# A nanobody against a Pseudomonas transcriptional antiterminator

Let's begin with the surface our nanobody covers. The target is a transcriptional antiterminator from Pseudomonas, and the site brings together its N-terminus, loops and strands from the middle of the chain, a short helical stretch and a loop near the C-terminus.

Here is the target: MTYQPLDCGLYDFIEMVCMRHNLLDVEMLDGQRIKARALTTKTSASKEEYLQLESPNLLQEVRLDMISAITVMDEGEGYQRKDFTIGSCAI

And here is the starting binder: QVQLQESGGGLVQAGGSLRLSCAVSGISVSNVNSYWYRQAPGKQRELVAIILPNGRTYYADSAKGRFTISRDNTKNTVYLQMDNLKPEDTAVYYCNARRDSDNYWGQGTQVTVSS

This is the structural model for those sequences.
């Protein structure tokens, strides 16, 4: 599938969770759910962007534009679900 | 209460076109991820196209350049325009809508492409 960049506000959110190494519940467009800590982002040679996720025995990457939503699971973070499929930073 | 109903399938000659419709009730198509899947006899169901609430669209490689997913919010309907059809496109086509943990499927519409 052809990569499509995220809206600008979502990049700020991704950067924040990576800086804080938050525990995330990541909902994928295909219905898969991944519970893991945010590590960093990577950009491939073809300019596709990935979020690196860490769990106790697994390091995996998800393409940013295939994310449906993220919920921050860390205690005290409010557990607010961020929907990646709606809105933009400017309407 | 939520219902998805596909229509527009049928028999068409190779090189022809069809437009599939997915009429949705009980939810707004502007608030859900909408998908077209297809399943040919003896094969696994495969994703064809996605349209998101924000208007982003994605296509499987087999559909790219020939198929177009679209949405009409006033008719609460999702479409799949299929052009330059090939016998390999013969399948039952399913509409699928997802929001949060909810996952809704239509009954499917048969598309048959003759050579």
């Amino acid at each position: 599938m052809t990569y499509q960049p995220l809206d600008c506000g979502l990049y700020d959110f991704i950067e924040m969770v990576c800086m804080r190494h938050n525990l995330l519940d990541v909902e994928m467009l295909d219905g898969q759910r991944i519970k893991a800590r945010a590590l960093t982002t990577k950009t491939s040679a073809s300019k596709e962007e990935y979020l690196q996720l860490e769990s106790p025995n697994l390091l995996q990457e998800v393409r940013l534009d295939m994310i449906s939503a993220i919920t921050v699971m860390d205690e005290g973070e409010g557990y607010q679900r961020k929907d990646f499929t709606i809105g933009s930073c400017a309407i | 209460q939520v219902q998805l109903q596909e229509s527009g399938g049928g028999l068409v000659q190779a090189g022809g076109s069809l437009r599939l419709s997915c009429a949705v009730s009980g939810i707004s198509v502007s608030n859900v991820n909408s998908y077209w899947y297809r399943q040919a006899p003896g094969k696994q169901r495969e994703l064809v196209a996605i349209i998101l609430p924000n208007g982003r669209t994605y296509y499987a490689d087999s559909a790219k350049g020939r198929f177009t997913i679209s949405r009409d919010n006033t008719k609460n309907t999702v479409y799949l325009q299929m052009d330059n059809l090939k016998p390999e496109d013969t399948a039952v086509y399913y509409c699928n809508a997802r929001r949060d943990s909810d996952n809704y499927w239509g009954q499917g519409t048969q598309v048959t492409v003759s050579s």

Numbering runs sequentially along each chain, without an antibody scheme. All the structures and binding effects here are computed rather than measured.

At the outset, the binder's CDR2 reaches from target Met1 and Gln4 across Asp65 to Thr85, while CDR1 and CDR3 meet the loop holding target Leu29 and Asp30. Every swap is in the binder, and each mutant is built on and compared with the best design so far, the current lead.

## 1. Tyr58Glu

Tyr58Glu is expected to lower affinity for the target. This CDR2 tyrosine rests against target Met1, Gln4 and Asp65, hydrogen bonding to Asp65's side chain and backbone. The mutant cannot be placed reliably, perhaps because glutamate removes the ring and brings negative charge toward an aspartate.

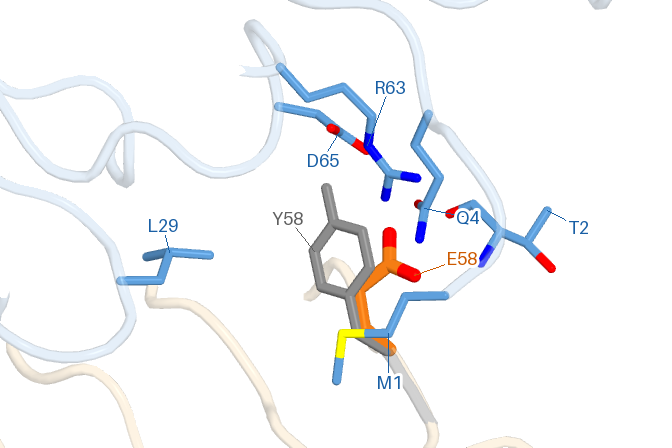
Tyr58Glu is overlaid on the earlier pose near target Met1, Gln4 and Asp65, with the old side chain gray, the new one orange and target residues blue. Throughout, dashed lines are the polar contacts of just the one model drawn; the discussion ignores those that don't recur across predictions.

## 2. Arg56Thr

Here Arg56Thr lowers predicted binding. The arginine, also in CDR2, hydrogen bonds to the backbone of target Phe84. Threonine is probably too short to reach, though the mutant's position is uncertain. We keep the starting design.

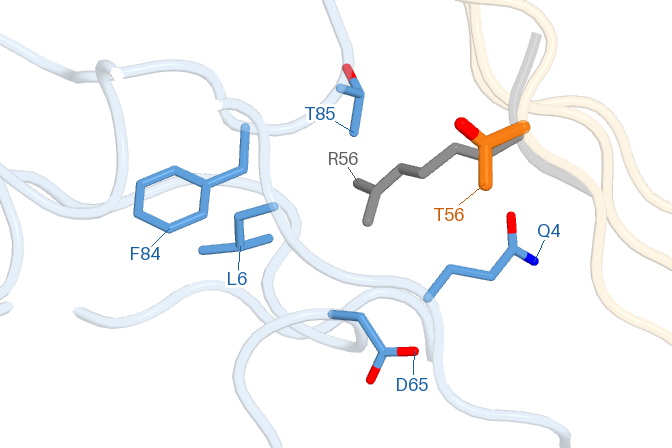
Arg56Thr is overlaid on the earlier pose near target Gln4 and Phe84.

## 3. Tyr35Ile, Arg98Pro and Ser101Asp

Judged against the current lead, Tyr35Ile, Arg98Pro and Ser101Asp confer greatly improved binding in the prediction. Previously, CDR1's Tyr35 hydrogen bonded to the backbone of target Leu29, and CDR3's Arg98 to that of Leu29 and Asp30. Now Ile35 sits against Asp30, and Pro98 against Asp30 and Gly31. Position 101 has no steady contact either way.

Elsewhere, binder Asn33 gains a hydrogen bond to Leu29's backbone, Ile50 meets Leu29, and Arg56 meets Gln4. Smaller side chains may let the loop nestle closer, but we cannot credit any single swap. All three carry forward.

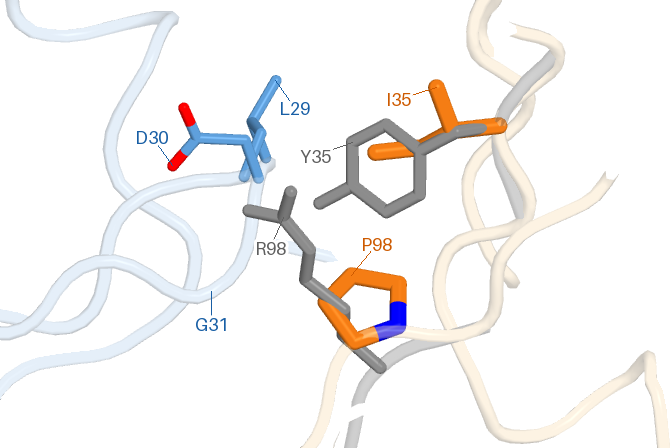
Tyr35Ile and Arg98Pro appear beside target Leu29, Asp30 and Gly31, with the old binder overlaid on the new pose.

## 4. Leu52Ile, Pro53Gln and Arg56Asn

With Leu52Ile, Pro53Gln and Arg56Asn, the modelled binder appears to bind much less tightly. In the current lead, Leu52 touches target Leu29 and Thr85, and Pro53 touches Thr85. Arg56 now hydrogen bonds to the backbone of target Pro5 and forms a salt bridge with Asp7. No dependable pose emerges. Losing that charge could matter, as could reshaping CDR2.

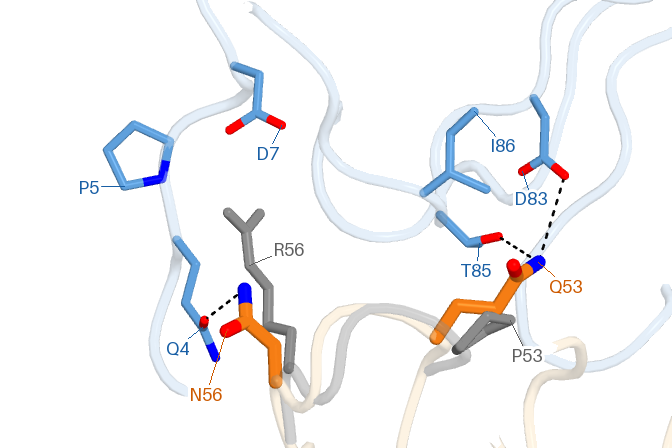
Pro53Gln and Arg56Asn are shown with target Pro5, Asp7 and Thr85.

## 5. Ile35Val

Now, when it comes to Ile35Val, predicted binding gets much worse. Valine is just one carbon smaller, yet the model no longer settles on a pose. Isoleucine's fit against target Asp30 may need that length, although this contact hardly explains so large a drop.

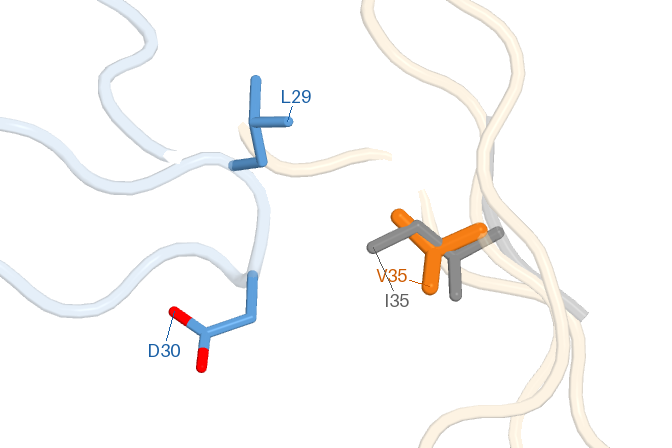
Ile35Val is shown beside target Leu29 and Asp30.

## 6. Ile50Leu, Tyr58His and Arg99Tyr

If the binder undergoes Ile50Leu, Tyr58His and Arg99Tyr, its complex is predicted to form far less readily. Ile50 lies against target Met1 and Leu29, Tyr58 by now also touches Leu29 and Met66, and Arg99 has no steady partner. The new arrangement is unresolved. Histidine may fall short of tyrosine's reach, but the swaps cannot be separated.

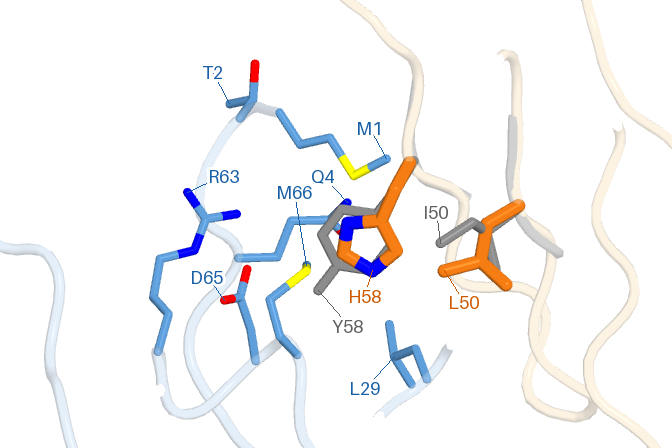
Ile50Leu and Tyr58His are overlaid on the earlier pose near target Met1, Leu29 and Asp65.

## 7. Asp100Tyr

Asp100Tyr is expected to leave affinity about intact. This CDR3 aspartate forms a salt bridge with target Arg33 but also sits near the like charge of Glu27. Tyrosine gives up both and hydrogen bonds to Arg33 through its backbone, so gains and losses may cancel. The current lead keeps Asp100.

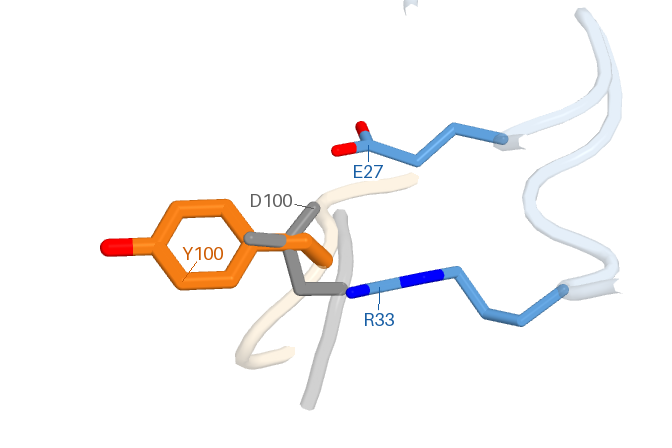
Asp100Tyr is shown with target Glu27 and Arg33.

## 8. Leu52Arg, Pro53Leu and Arg56Gln

Here Leu52Arg, Pro53Leu and Arg56Gln sharply lower predicted binding, and the binder's placement becomes uncertain. Arginine puts charge where leucine met target Leu29, the proline beside Thr85 is gone, and glutamine cannot form a salt bridge with Asp7. Any of these might contribute.

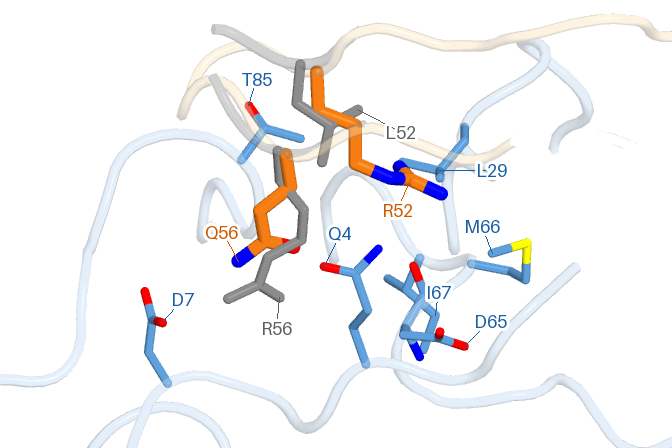
Leu52Arg and Arg56Gln are overlaid on the earlier pose near target Asp7, Leu29 and Thr85.

## 9. Asn54Tyr

Against the current lead, Asn54Tyr confers greatly diminished binding in the model. CDR2's Asn54 tucks against target Thr85 and Ile86, hydrogen bonding to Thr85's backbone through both its own backbone and its side chain. We get no trustworthy pose, plausibly because a bulky ring cannot reproduce that close polar fit.

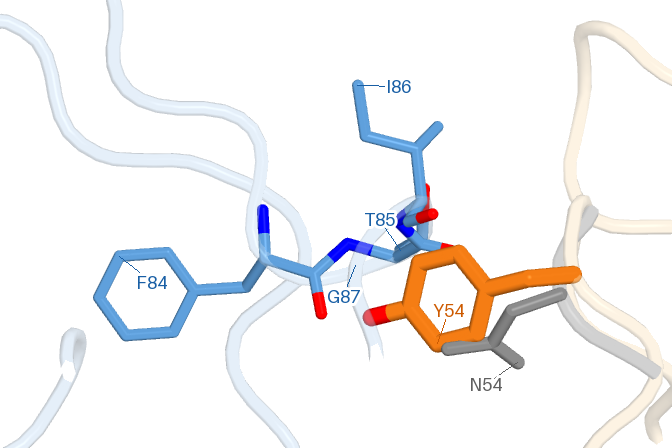
Asn54Tyr is overlaid on the earlier pose near target Thr85 and Ile86.

## 10. Asn33Asp, Tyr58Phe and Asp100Glu

With Asn33Asp, Tyr58Phe and Asp100Glu, the binder is predicted to hold the target much less tightly, with no clear pose. Asn33 hydrogen bonds to target Ser68 and Leu29's backbone, and aspartate lacks its donor group. Phenylalanine lacks the hydroxyl for bonding to Asp65, while glutamate lengthens the acid near Glu27 and Arg33. Lost donors are a plausible but unproven cause.

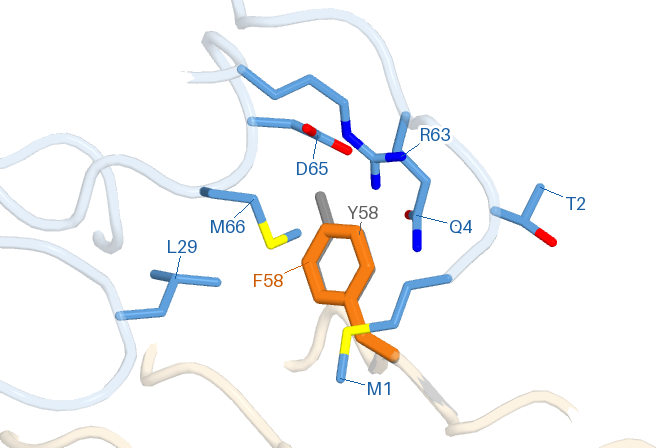
Tyr58Phe is overlaid on the earlier pose near target Asp65 and Met66.

## 11. Tyr58Arg

When it comes to Tyr58Arg, computed binding gets far worse. Arginine could in principle pair with target Asp65, yet no convincing complex appears. Since both charges fare poorly here, I infer that tyrosine's fit among Met1, Gln4, Leu29 and Met66 matters more than charge.

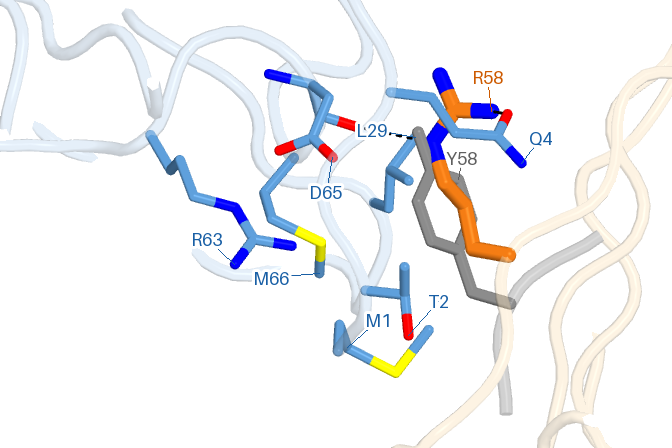
Tyr58Arg is shown among target Met1, Gln4, Asp65 and Met66.

## 12. Pro53Ser, Tyr58Val and Pro98Trp

If the binder takes on Pro53Ser, Tyr58Val and Pro98Trp, we expect the complex to form much less readily. Serine loosens the loop beside target Thr85, valine cannot hydrogen bond to Asp65 through its side chain, and tryptophan may crowd Asp30 and Gly31. Without a reliable structure, we cannot apportion the loss.

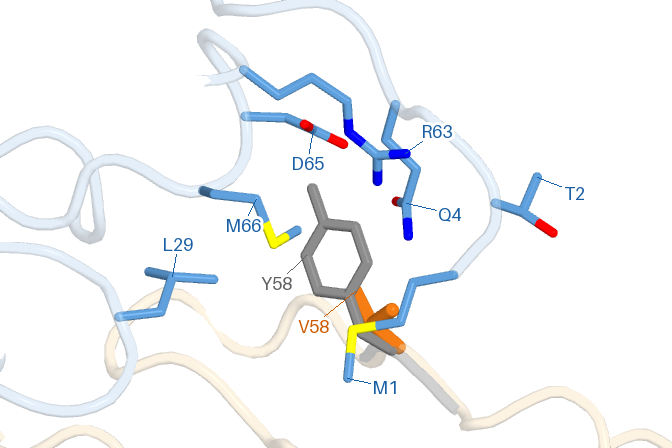
Tyr58Val is overlaid on the earlier pose near target Met1, Gln4 and Asp65.

## 13. Ile35Arg, Leu52Ile and Tyr59Glu

Ile35Arg, Leu52Ile and Tyr59Glu are expected to lower affinity substantially. Tyr59 only grazes target Met1, so suspicion falls more on the long arginine beside Asp30 or the altered branching beside Leu29 and Thr85. That remains a guess, as the pose is undetermined.

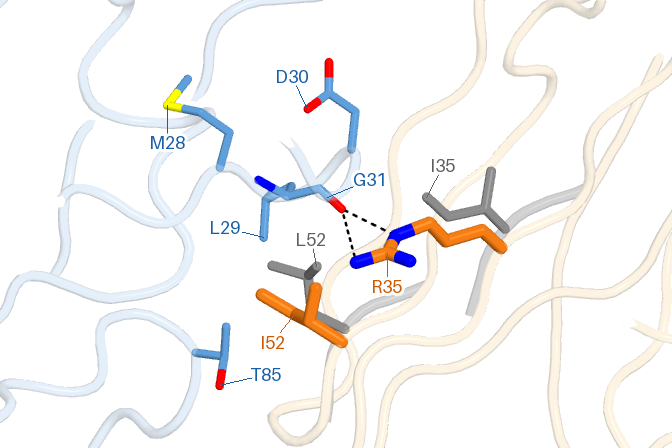
Ile35Arg and Leu52Ile are shown with target Leu29, Asp30 and Thr85.

## 14. Arg56Lys

Here Arg56Lys raises predicted binding. Lysine keeps the hydrogen bond to target Pro5's backbone and the salt bridge with Asp7, while giving up contact with Gln4. A long, positive side chain seems to suit this spot, though the contacts don't explain lysine's advantage. Lys56 joins the current lead.

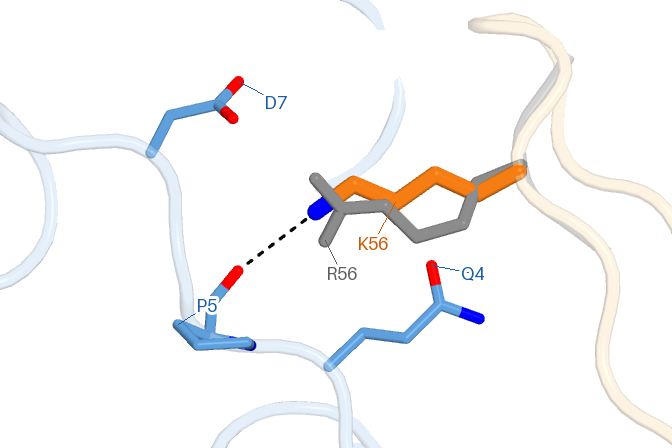
Arg56Lys is shown with target Gln4, Pro5 and Asp7.

## 15. Pro98Ser

Judged against the current lead, Pro98Ser confers much weaker predicted binding. Proline's ring lies against target Asp30 and Gly31 and restricts the CDR3 backbone. Serine offers less surface and more flexibility, which may be why the model finds no firm placement.

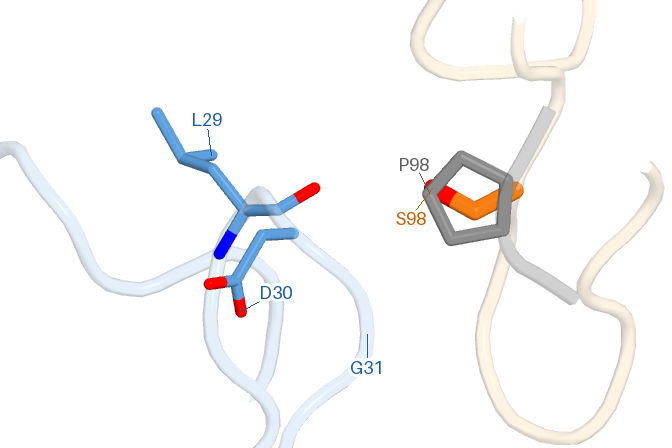
Pro98Ser is overlaid on the earlier pose near target Asp30 and Gly31.

## 16. Val32Tyr

With Val32Tyr, the modelled binder appears to bind more tightly. Neither residue at this CDR1 position steadily touches the target. However, binder Arg99 now lies against target Arg81, despite their like charges, and Asp100 gains a backbone hydrogen bond to target Glu27. The tyrosine may act indirectly by repositioning CDR3, and it carries forward.

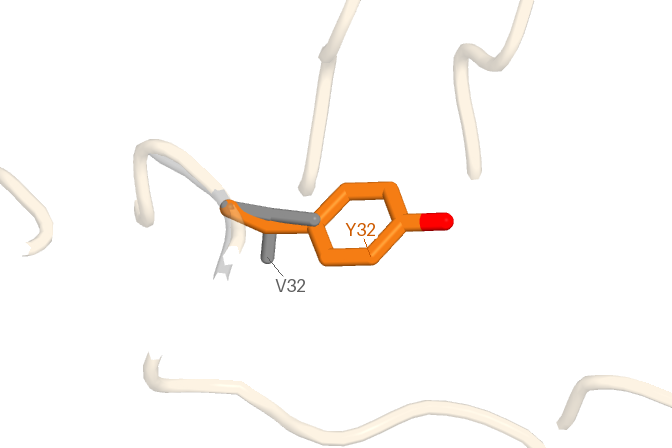
Val32Tyr is shown with no target residue close enough to draw.

## 17. Leu52Asn

Now, as for Leu52Asn, predicted binding gets much worse. Asparagine still touches target Thr85 but loses Leu29, and binder Tyr58 loses a hydrogen bond to Asp65, although Pro98 regains contact with Gly31. A polar amide seems a poor partner for Leu29's hydrophobic side chain, so Leu52 stays.

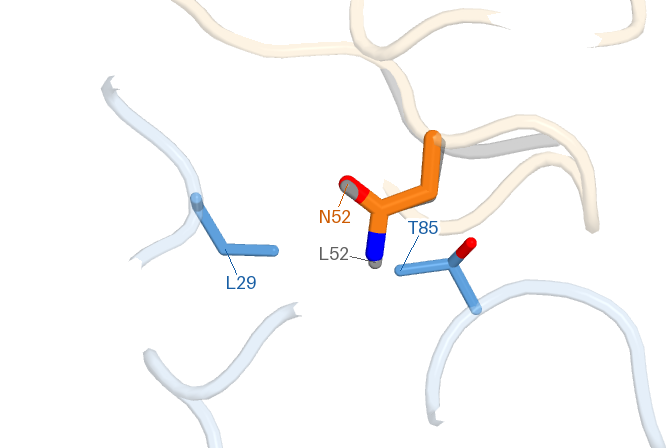
Leu52Asn is shown with target Leu29 and Thr85.

## What this target wants

The best design overall comes from mutant 16 and carries Val32Tyr, Tyr35Ile, Arg56Lys, Arg98Pro and Ser101Asp. It is predicted to bind far better than the start, with a confidently modelled interface in which Asp101 now forms a salt bridge with target Arg33.

Its sequence is: QVQLQESGGGLVQAGGSLRLSCAVSGISVSNYNSIWYRQAPGKQRELVAIILPNGKTYYADSAKGRFTISRDNTKNTVYLQMDNLKPEDTAVYYCNAPRDDDNYWGQGTQVTVSS

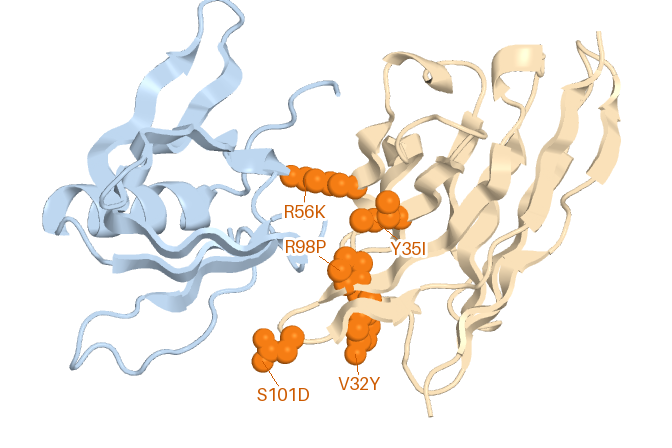
The final complex shows the target in pale blue, the binder in pale orange and side chains that differ from the start as orange spheres.

The predictions favor a binder anchored through CDR2. That means Tyr58's ring and hydroxyl between target Met1 and Asp65, hydrophobic Leu52 against Leu29, compact, polar Asn54 at Thr85, and a positive residue at 56, preferably lysine, toward Asp7. Against the target's Asp30 loop they favor nonpolar Ile35 and Pro98, with Tyr32 apparently helping indirectly. Position 100 tolerates tyrosine in the one design where it is tried.

They disfavor charge at 58, a polar amide at 52, bulk at 54, a short neutral residue at 56, and trimming Ile35 to valine or Pro98 to serine. Binder Asn33, Ile50 and Pro53 also contact the target, but they change only alongside other swaps, so their own requirements remain open.